# Replacements in a minibinder against an AP2/ERF domain-containing protein

The target is an AP2/ERF domain-containing protein from Alphaproteobacteria.

Target sequence: MTETTGTGKWTQAGVPHKGWTCIDIEELEEQDHLCEMCEARHIRFVHVMEHSDHGETLRVGCVCAGHMEEDLVGARKREAGFKGERNRRKRWLSREWLVSSVGNEFLNTNDGFNVVVYPKGAIWGARVQHRGSGYQRTSKLPYQTQDQAKLAAFDAMIGMKHSAPWINR

Starting binder, the first template: MSFKELLEKTKEELKKAPDEEIFDVFGRFAPKAYELIEKLPEEERKRLQKELDKLNQVEFGYFPLDFRRRMLRRRLKKFIEAAQ

In silico complex, binder last:
Amino acid sequence: MTETTGTGKWTQAGVPHKGWTCIDIEELEEQDHLCEMCEARHIRFVHVMEHSDHGETLRVGCVCAGHMEEDLVGARKREAGFKGERNRRKRWLSREWLVSSVGNEFLNTNDGFNVVVYPKGAIWGARVQHRGSGYQRTSKLPYQTQDQAKLAAFDAMIGMKHSAPWINR
Amino acid sequence: MSFKELLEKTKEELKKAPDEEIFDVFGRFAPKAYELIEKLPEEERKRLQKELDKLNQVEFGYFPLDFRRRMLRRRLKKFIEAAQ
């Protein structure tokens, strides 16, 4: 078989090969979706790609996405970040959450984050702080359960570790 | 305001909003949507609540801000279309 760029829409006239932008990433329940660019590989993690010269988005695997946006490393990082934290996310709820003097559950992580979840009437909020810098993010939207707030805080913490926004303030 | 009216209002706001306003659009939409969805028949209510919970996670999520704005715009548009 040819390389990924040698099949499907890669060989179709009028389809741009470069200049695409990723606008979403999705996980499917099964690895049964055919990449819409190469039309040769079944994928579970879908990168949604958009191009001004193509009238519809294409739902593709990370290799095709990387070629289409001319950033193979970036596409792989996007997918790895999306999936690589799943097991740690599950274990996050099972940790020994501490209780503050005002009754809110919190954690201090070994890598320097303070995470607090707190009730806001009938809904829940979360705050994640990098202790060394004082940089923090606070949720602005309602979480319907405490566990949802905890999981959102995990995702925010991991995103902060990746981007390290306190370095570039 | 009915759920259908909320969906149409938000659809129009989404067409006009620049990316930096998308979280504001969703912030006005989400609390009202949860309230109105609660009144729907059980099967539709459960389905829509589940989808709305997924949207709610985008704001405080893993990805950089610019990507989260694009992601939310696409997913909110799809939510509205599927709910109509």

All structures here are computed, and every effect on binding comes from a calculated interface score rather than a measurement.

## R to M at position 74

Problem: Binder R74, in helix 4, lies against target I23, D24 and V48 and forms salt bridges with D24 and E26. How does methionine compare?

Solution: The variant is inferior by the score and has no reliable predicted placement. Methionine probably gives up the charge pairing without adding enough packing in return.

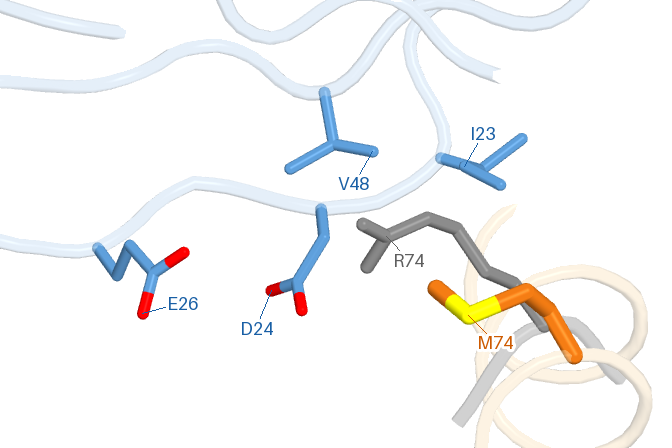
R (gray) to M (orange) at position 74, with target I23, D24, E26 and V48 in blue. Only one of the repeated predictions is pictured each time, with dashes for its possible hydrogen bonds; only those that persist from model to model count as bonds in the text.

## F to R at position 60, F to W at position 67

Problem: Binder F60, in helix 3, nestles among target residues including V128, R137, A152 and A156. Binder F67, in helix 4, covers target C22, I23, D24 and R78. What do these replacements do?

Solution: By the score, the pair is inferior. Its contacts are uncertain. A positive charge may suit the largely nonpolar site beside target R137 poorly, but neither replacement is isolated.

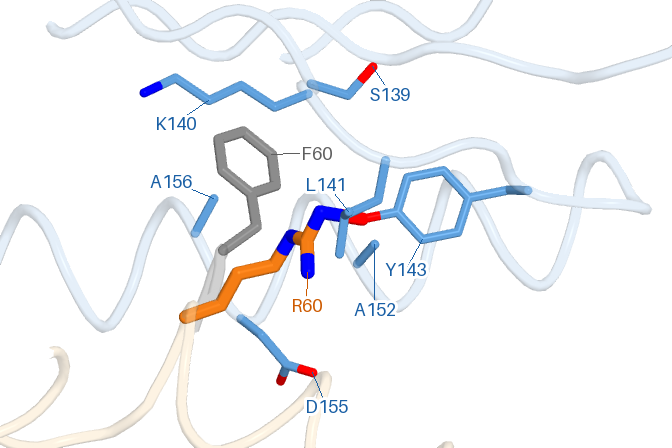
F to R at position 60, with target S139, Y143, A152 and A156.

## D to L at position 53, F to H at position 67, M to W at position 71

Problem: Binder D53, in helix 3, hydrogen-bonds to target Q148, while binder F67 and M71 meet the target strand around D24. How does changing all three fare?

Solution: This variant is inferior by the score, with no dependable model of the complex. Histidine's polarity or tryptophan's bulk could disturb packing along that strand.

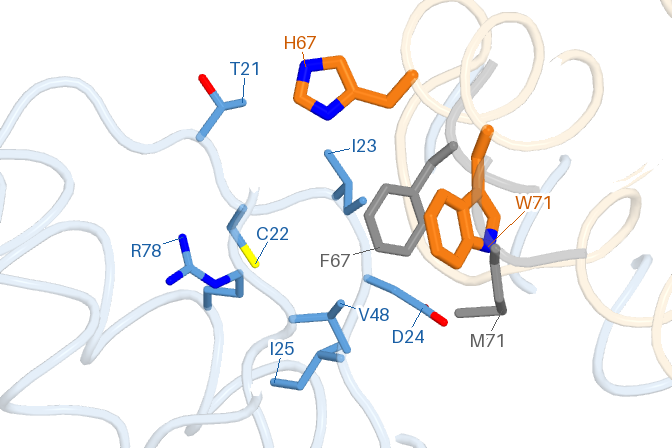
F to H at position 67 and M to W at position 71, with target I23, D24 and R78.

## M to L at position 71

Problem: Binder M71 rests on target D24. What happens with leucine as the only replacement?

Solution: Leucine is inferior by the score. No trustworthy geometry emerges, but a branched side chain may fit here less readily than flexible methionine.

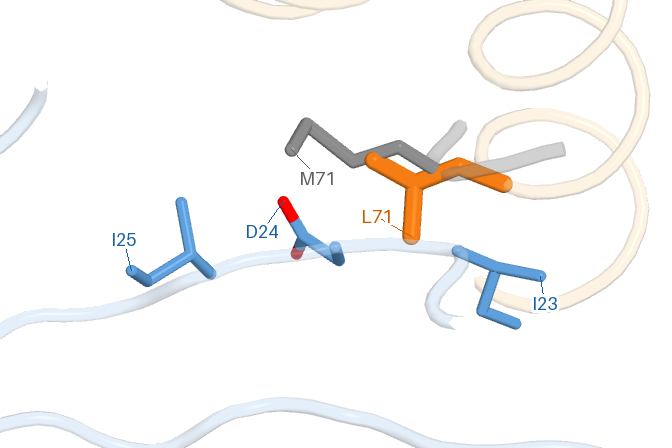
M to L at position 71, with target I23, D24 and I25.

## N to E at position 56, Y to S at position 62

Problem: Binder N56, in helix 3, hydrogen-bonds to the backbone of target P142. The binder's loop residue Y62 touches target G81 and I158. How do glutamate and serine compare?

Solution: Together they are inferior by the score, and the binder's position is unresolved. Lost ring packing or a lost hydrogen-bond donor could be responsible.

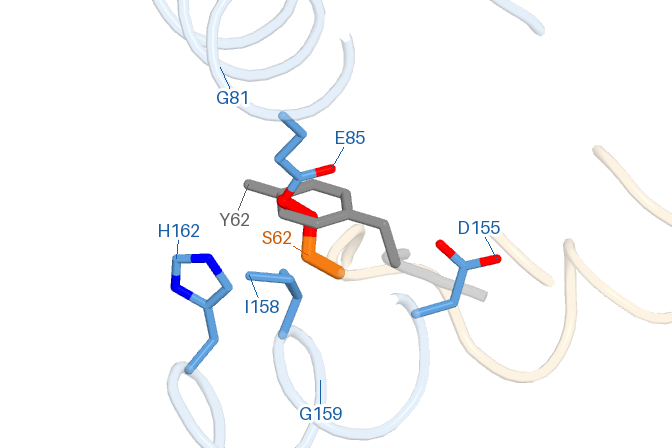
Y to S at position 62, with target G81 and I158.

## N to E at position 56, F to Y at position 60, F to T at position 67

Problem: Binder N56 bonds to target P142, binder F60 sits by target A152, and binder F67 covers target I23. What follows from making each more polar?

Solution: The result is inferior by the score. Its contacts cannot be assigned, though weaker hydrophobic packing at either phenylalanine site is plausible.

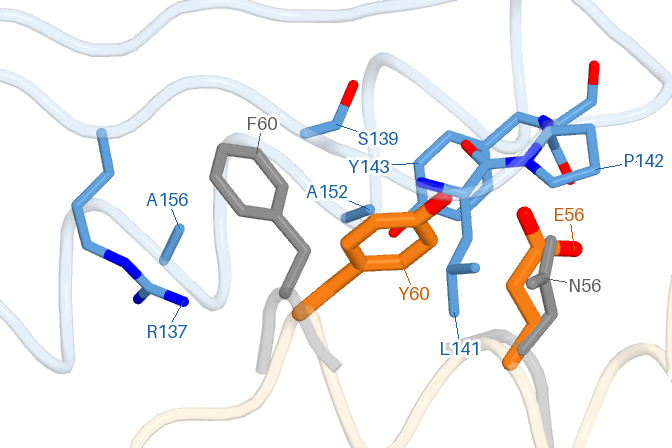
F to Y at position 60 and N to E at position 56, overlaid on the template's pose, with target P142 and A152.

## R to E at position 74

Problem: Binder R74 pairs with target D24 and E26. What does reversing its charge do?

Solution: Glutamate is inferior by the score, so the starting design remains the template. The predicted arrangement is unreliable, but repulsion from the target's acids is a likely cause.

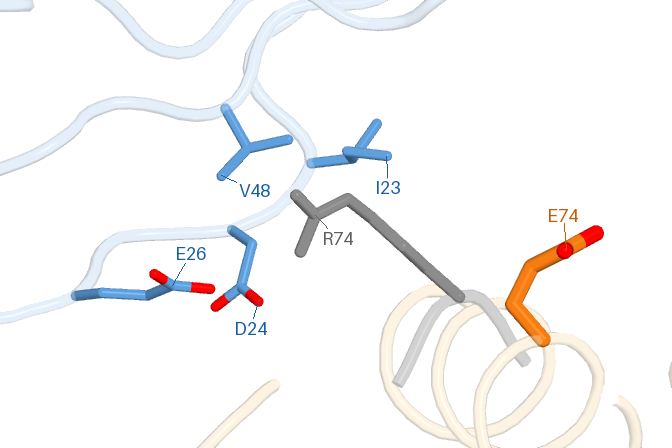
R to E at position 74, with target D24 and E26.

## N to L at position 56, G to Y at position 61, R to Y at position 74

Problem: Binder N56 hydrogen-bonds to target P142, the loop backbone at binder G61 bonds to target R137, and binder R74 pairs with target D24 and E26. How does this combination fare?

Solution: It is superior by the score and becomes the template. Binder L56 lies against target L141 and Y143, while binder Y61 only grazes target D155. Binder Y74 loses the salt bridges but still covers target I23, D24 and V48, and binder F60 loses contact with target A153. Nonpolar packing may outweigh the lost polar bonds, although no single replacement can take the credit.

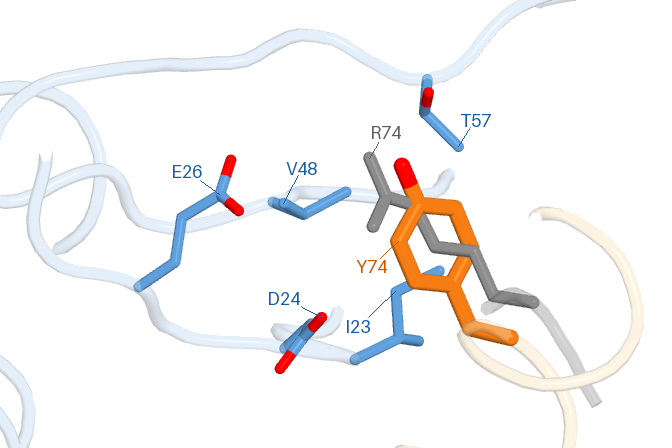
R to Y at position 74, with target I23, D24, E26 and V48.

## D to F at position 53

Problem: Binder D53 hydrogen-bonds to target Q148. What does an aromatic ring do here?

Solution: Phenylalanine is far superior by the score and joins the template. Binder F53 contacts target Y143, Q148 and L151, and binder F60 gains a contact with target D155. The ring probably covers nonpolar surface that the short, charged aspartate leaves unused.

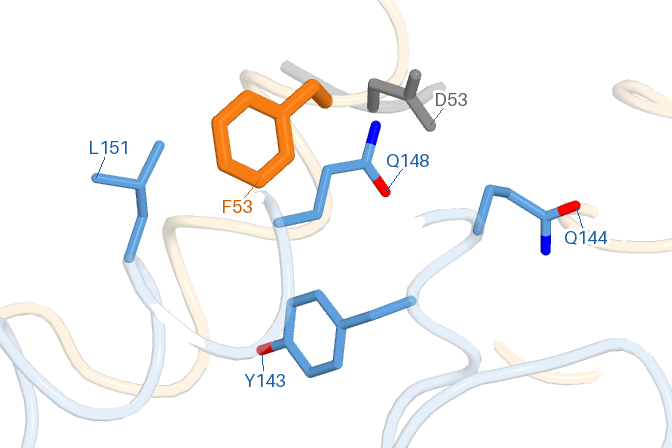
D to F at position 53, with target Y143, Q148 and L151.

## Y to D at position 61, R to H at position 68

Problem: Binder Y61 now leans on target F82. Binder R68, in helix 4, is near the similarly charged target R137. How do aspartate and histidine compare?

Solution: By the score, they are far inferior, and no reliable complex is predicted. Losing the aromatic contact may cost more than any relief of repulsion returns.

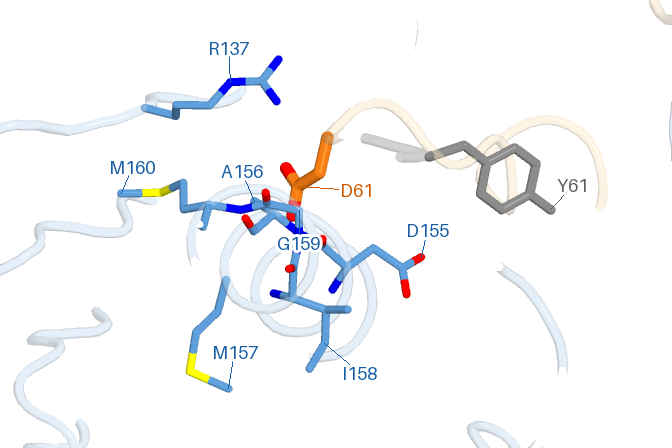
Y to D at position 61, overlaid on the template's pose, with target R137, D155 and I158.

## F to W at position 67, Y to H at position 74

Problem: Binder F67 and Y74 both lie on target I23 and D24, reaching target R78 and V48 respectively. What is the effect of different rings?

Solution: The variant is far inferior by the score. Its placement is uncertain, but ring size or polarity seems to matter at one or both sites.

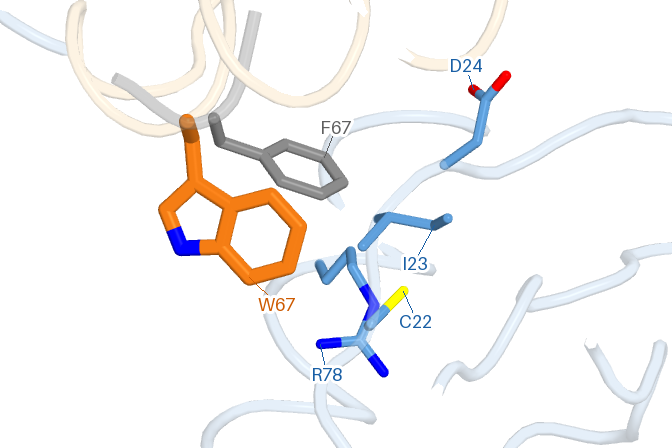
F to W at position 67, with target C22, I23, D24 and R78.

## F to Y at position 60, Y to H at position 61, F to Y at position 67

Problem: Binder F60 touches target A152 and A156, binder Y61 meets target F82, and binder F67 covers target I23. How do these aromatic exchanges fare?

Solution: The combination is far inferior by the score and yields no dependable contacts. An added hydroxyl might be buried without a partner, though the histidine could also contribute.

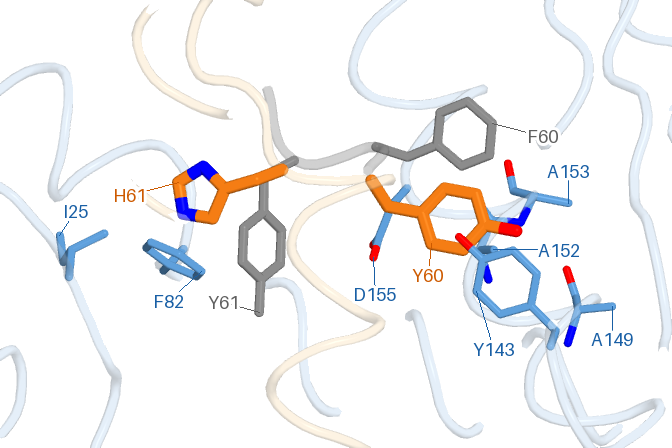
F to Y at position 60 and Y to H at position 61, overlaid on the template's pose, with target F82, Y143 and A152.

## F to K at position 53, F to Y at position 60, Y to K at position 74

Problem: Binder F53, F60 and Y74 cover patches around target L151, A152 and V48 respectively. What do two lysines and a tyrosine do?

Solution: They leave the design far inferior by the score, with its geometry unresolved. Lysine could pair with target D24 or E26, but any such gain seems outweighed by disrupted packing.

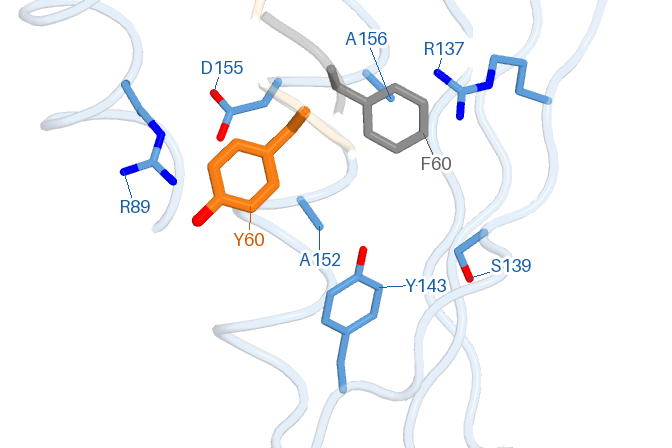
F to Y at position 60, with target R137, S139, A152 and A156.

## P to F at position 31, F to H at position 53

Problem: Binder P31, in helix 2, touches target P142. Binder F53 contacts target Y143, Q148 and L151. How does this pair of replacements fare?

Solution: The variant is superior by the score, and both replacements enter the template. Binder F31 spreads across target I123, K140, L141 and P142, while binder H53 keeps only target Q148. Broader packing at position 31, or removal of a helical proline, may offset the loss at 53, but neither replacement is tested alone.

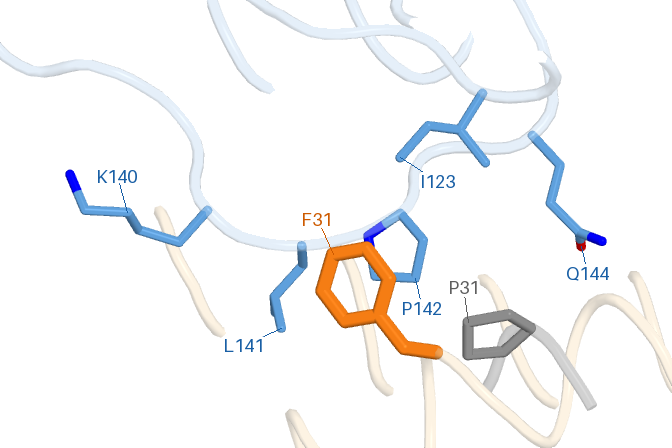
P to F at position 31, with target I123, K140, L141 and P142.

## H to K at position 53, F to Y at position 60, F to T at position 67

Problem: Binder H53 touches target Q148, binder F60 sits between target S139 and A152, and binder F67 spans target C22 to I25. What follows from replacing them together?

Solution: By the score, the variant is far inferior, and the template stands. No reliable placement is available, but threonine probably cannot cover the strand as phenylalanine does, and the other replacements may add to the loss.

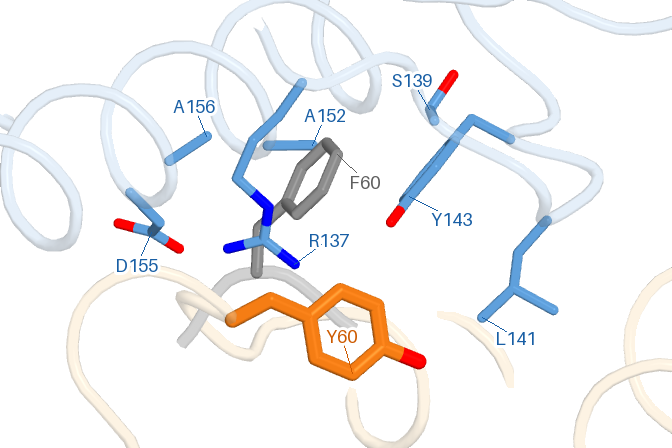
F to Y at position 60, overlaid on the template's pose, with target S139, A152 and A156.

## The final design and what the predictions favor

The best design carries F31, H53, L56, Y61 and Y74. It is far superior to the start by the score, and its interface is confidently predicted.

Final sequence: MSFKELLEKTKEELKKAPDEEIFDVFGRFAFKAYELIEKLPEEERKRLQKELHKLLQVEFYYFPLDFRRRMLRYRLKKFIEAAQ

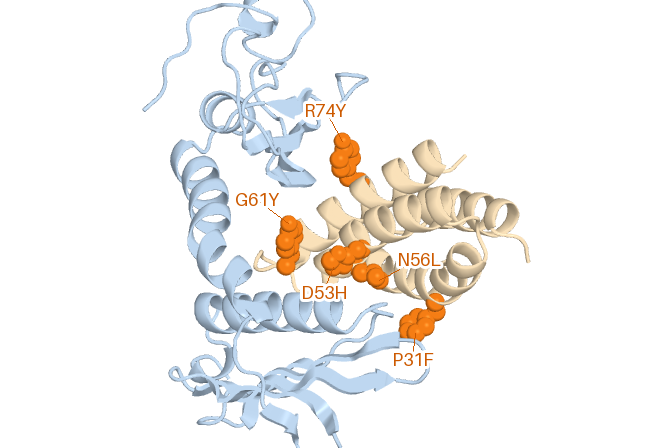
The final complex, with the target pale blue, the binder pale orange and side chains changed from the start as orange spheres.

The predictions favor nonpolar coverage of the target loop from K140 to Y143, supplied by binder F26, F31 and L56. At binder position 53 they favor a ring: phenylalanine gives the only isolated gain, and histidine serves alongside F31.

Binder F60 and F67 appear to be anchors best left as phenylalanine. Every variant altering either is inferior, even with another aromatic residue, although none changes one alone. Between them, binder Y61, Y62 and F63 provide aromatic cover around target F82 and I158.

Along the target strand containing I23 and D24, the predictions favor methionine over leucine at binder position 71. Position 74 accommodates arginine, or tyrosine in the company of L56 and Y61, while binder R75 keeps a salt bridge to target D24. The predictions argue against methionine or an acid at 74 and, less directly, against charged or small polar replacements for the interface rings.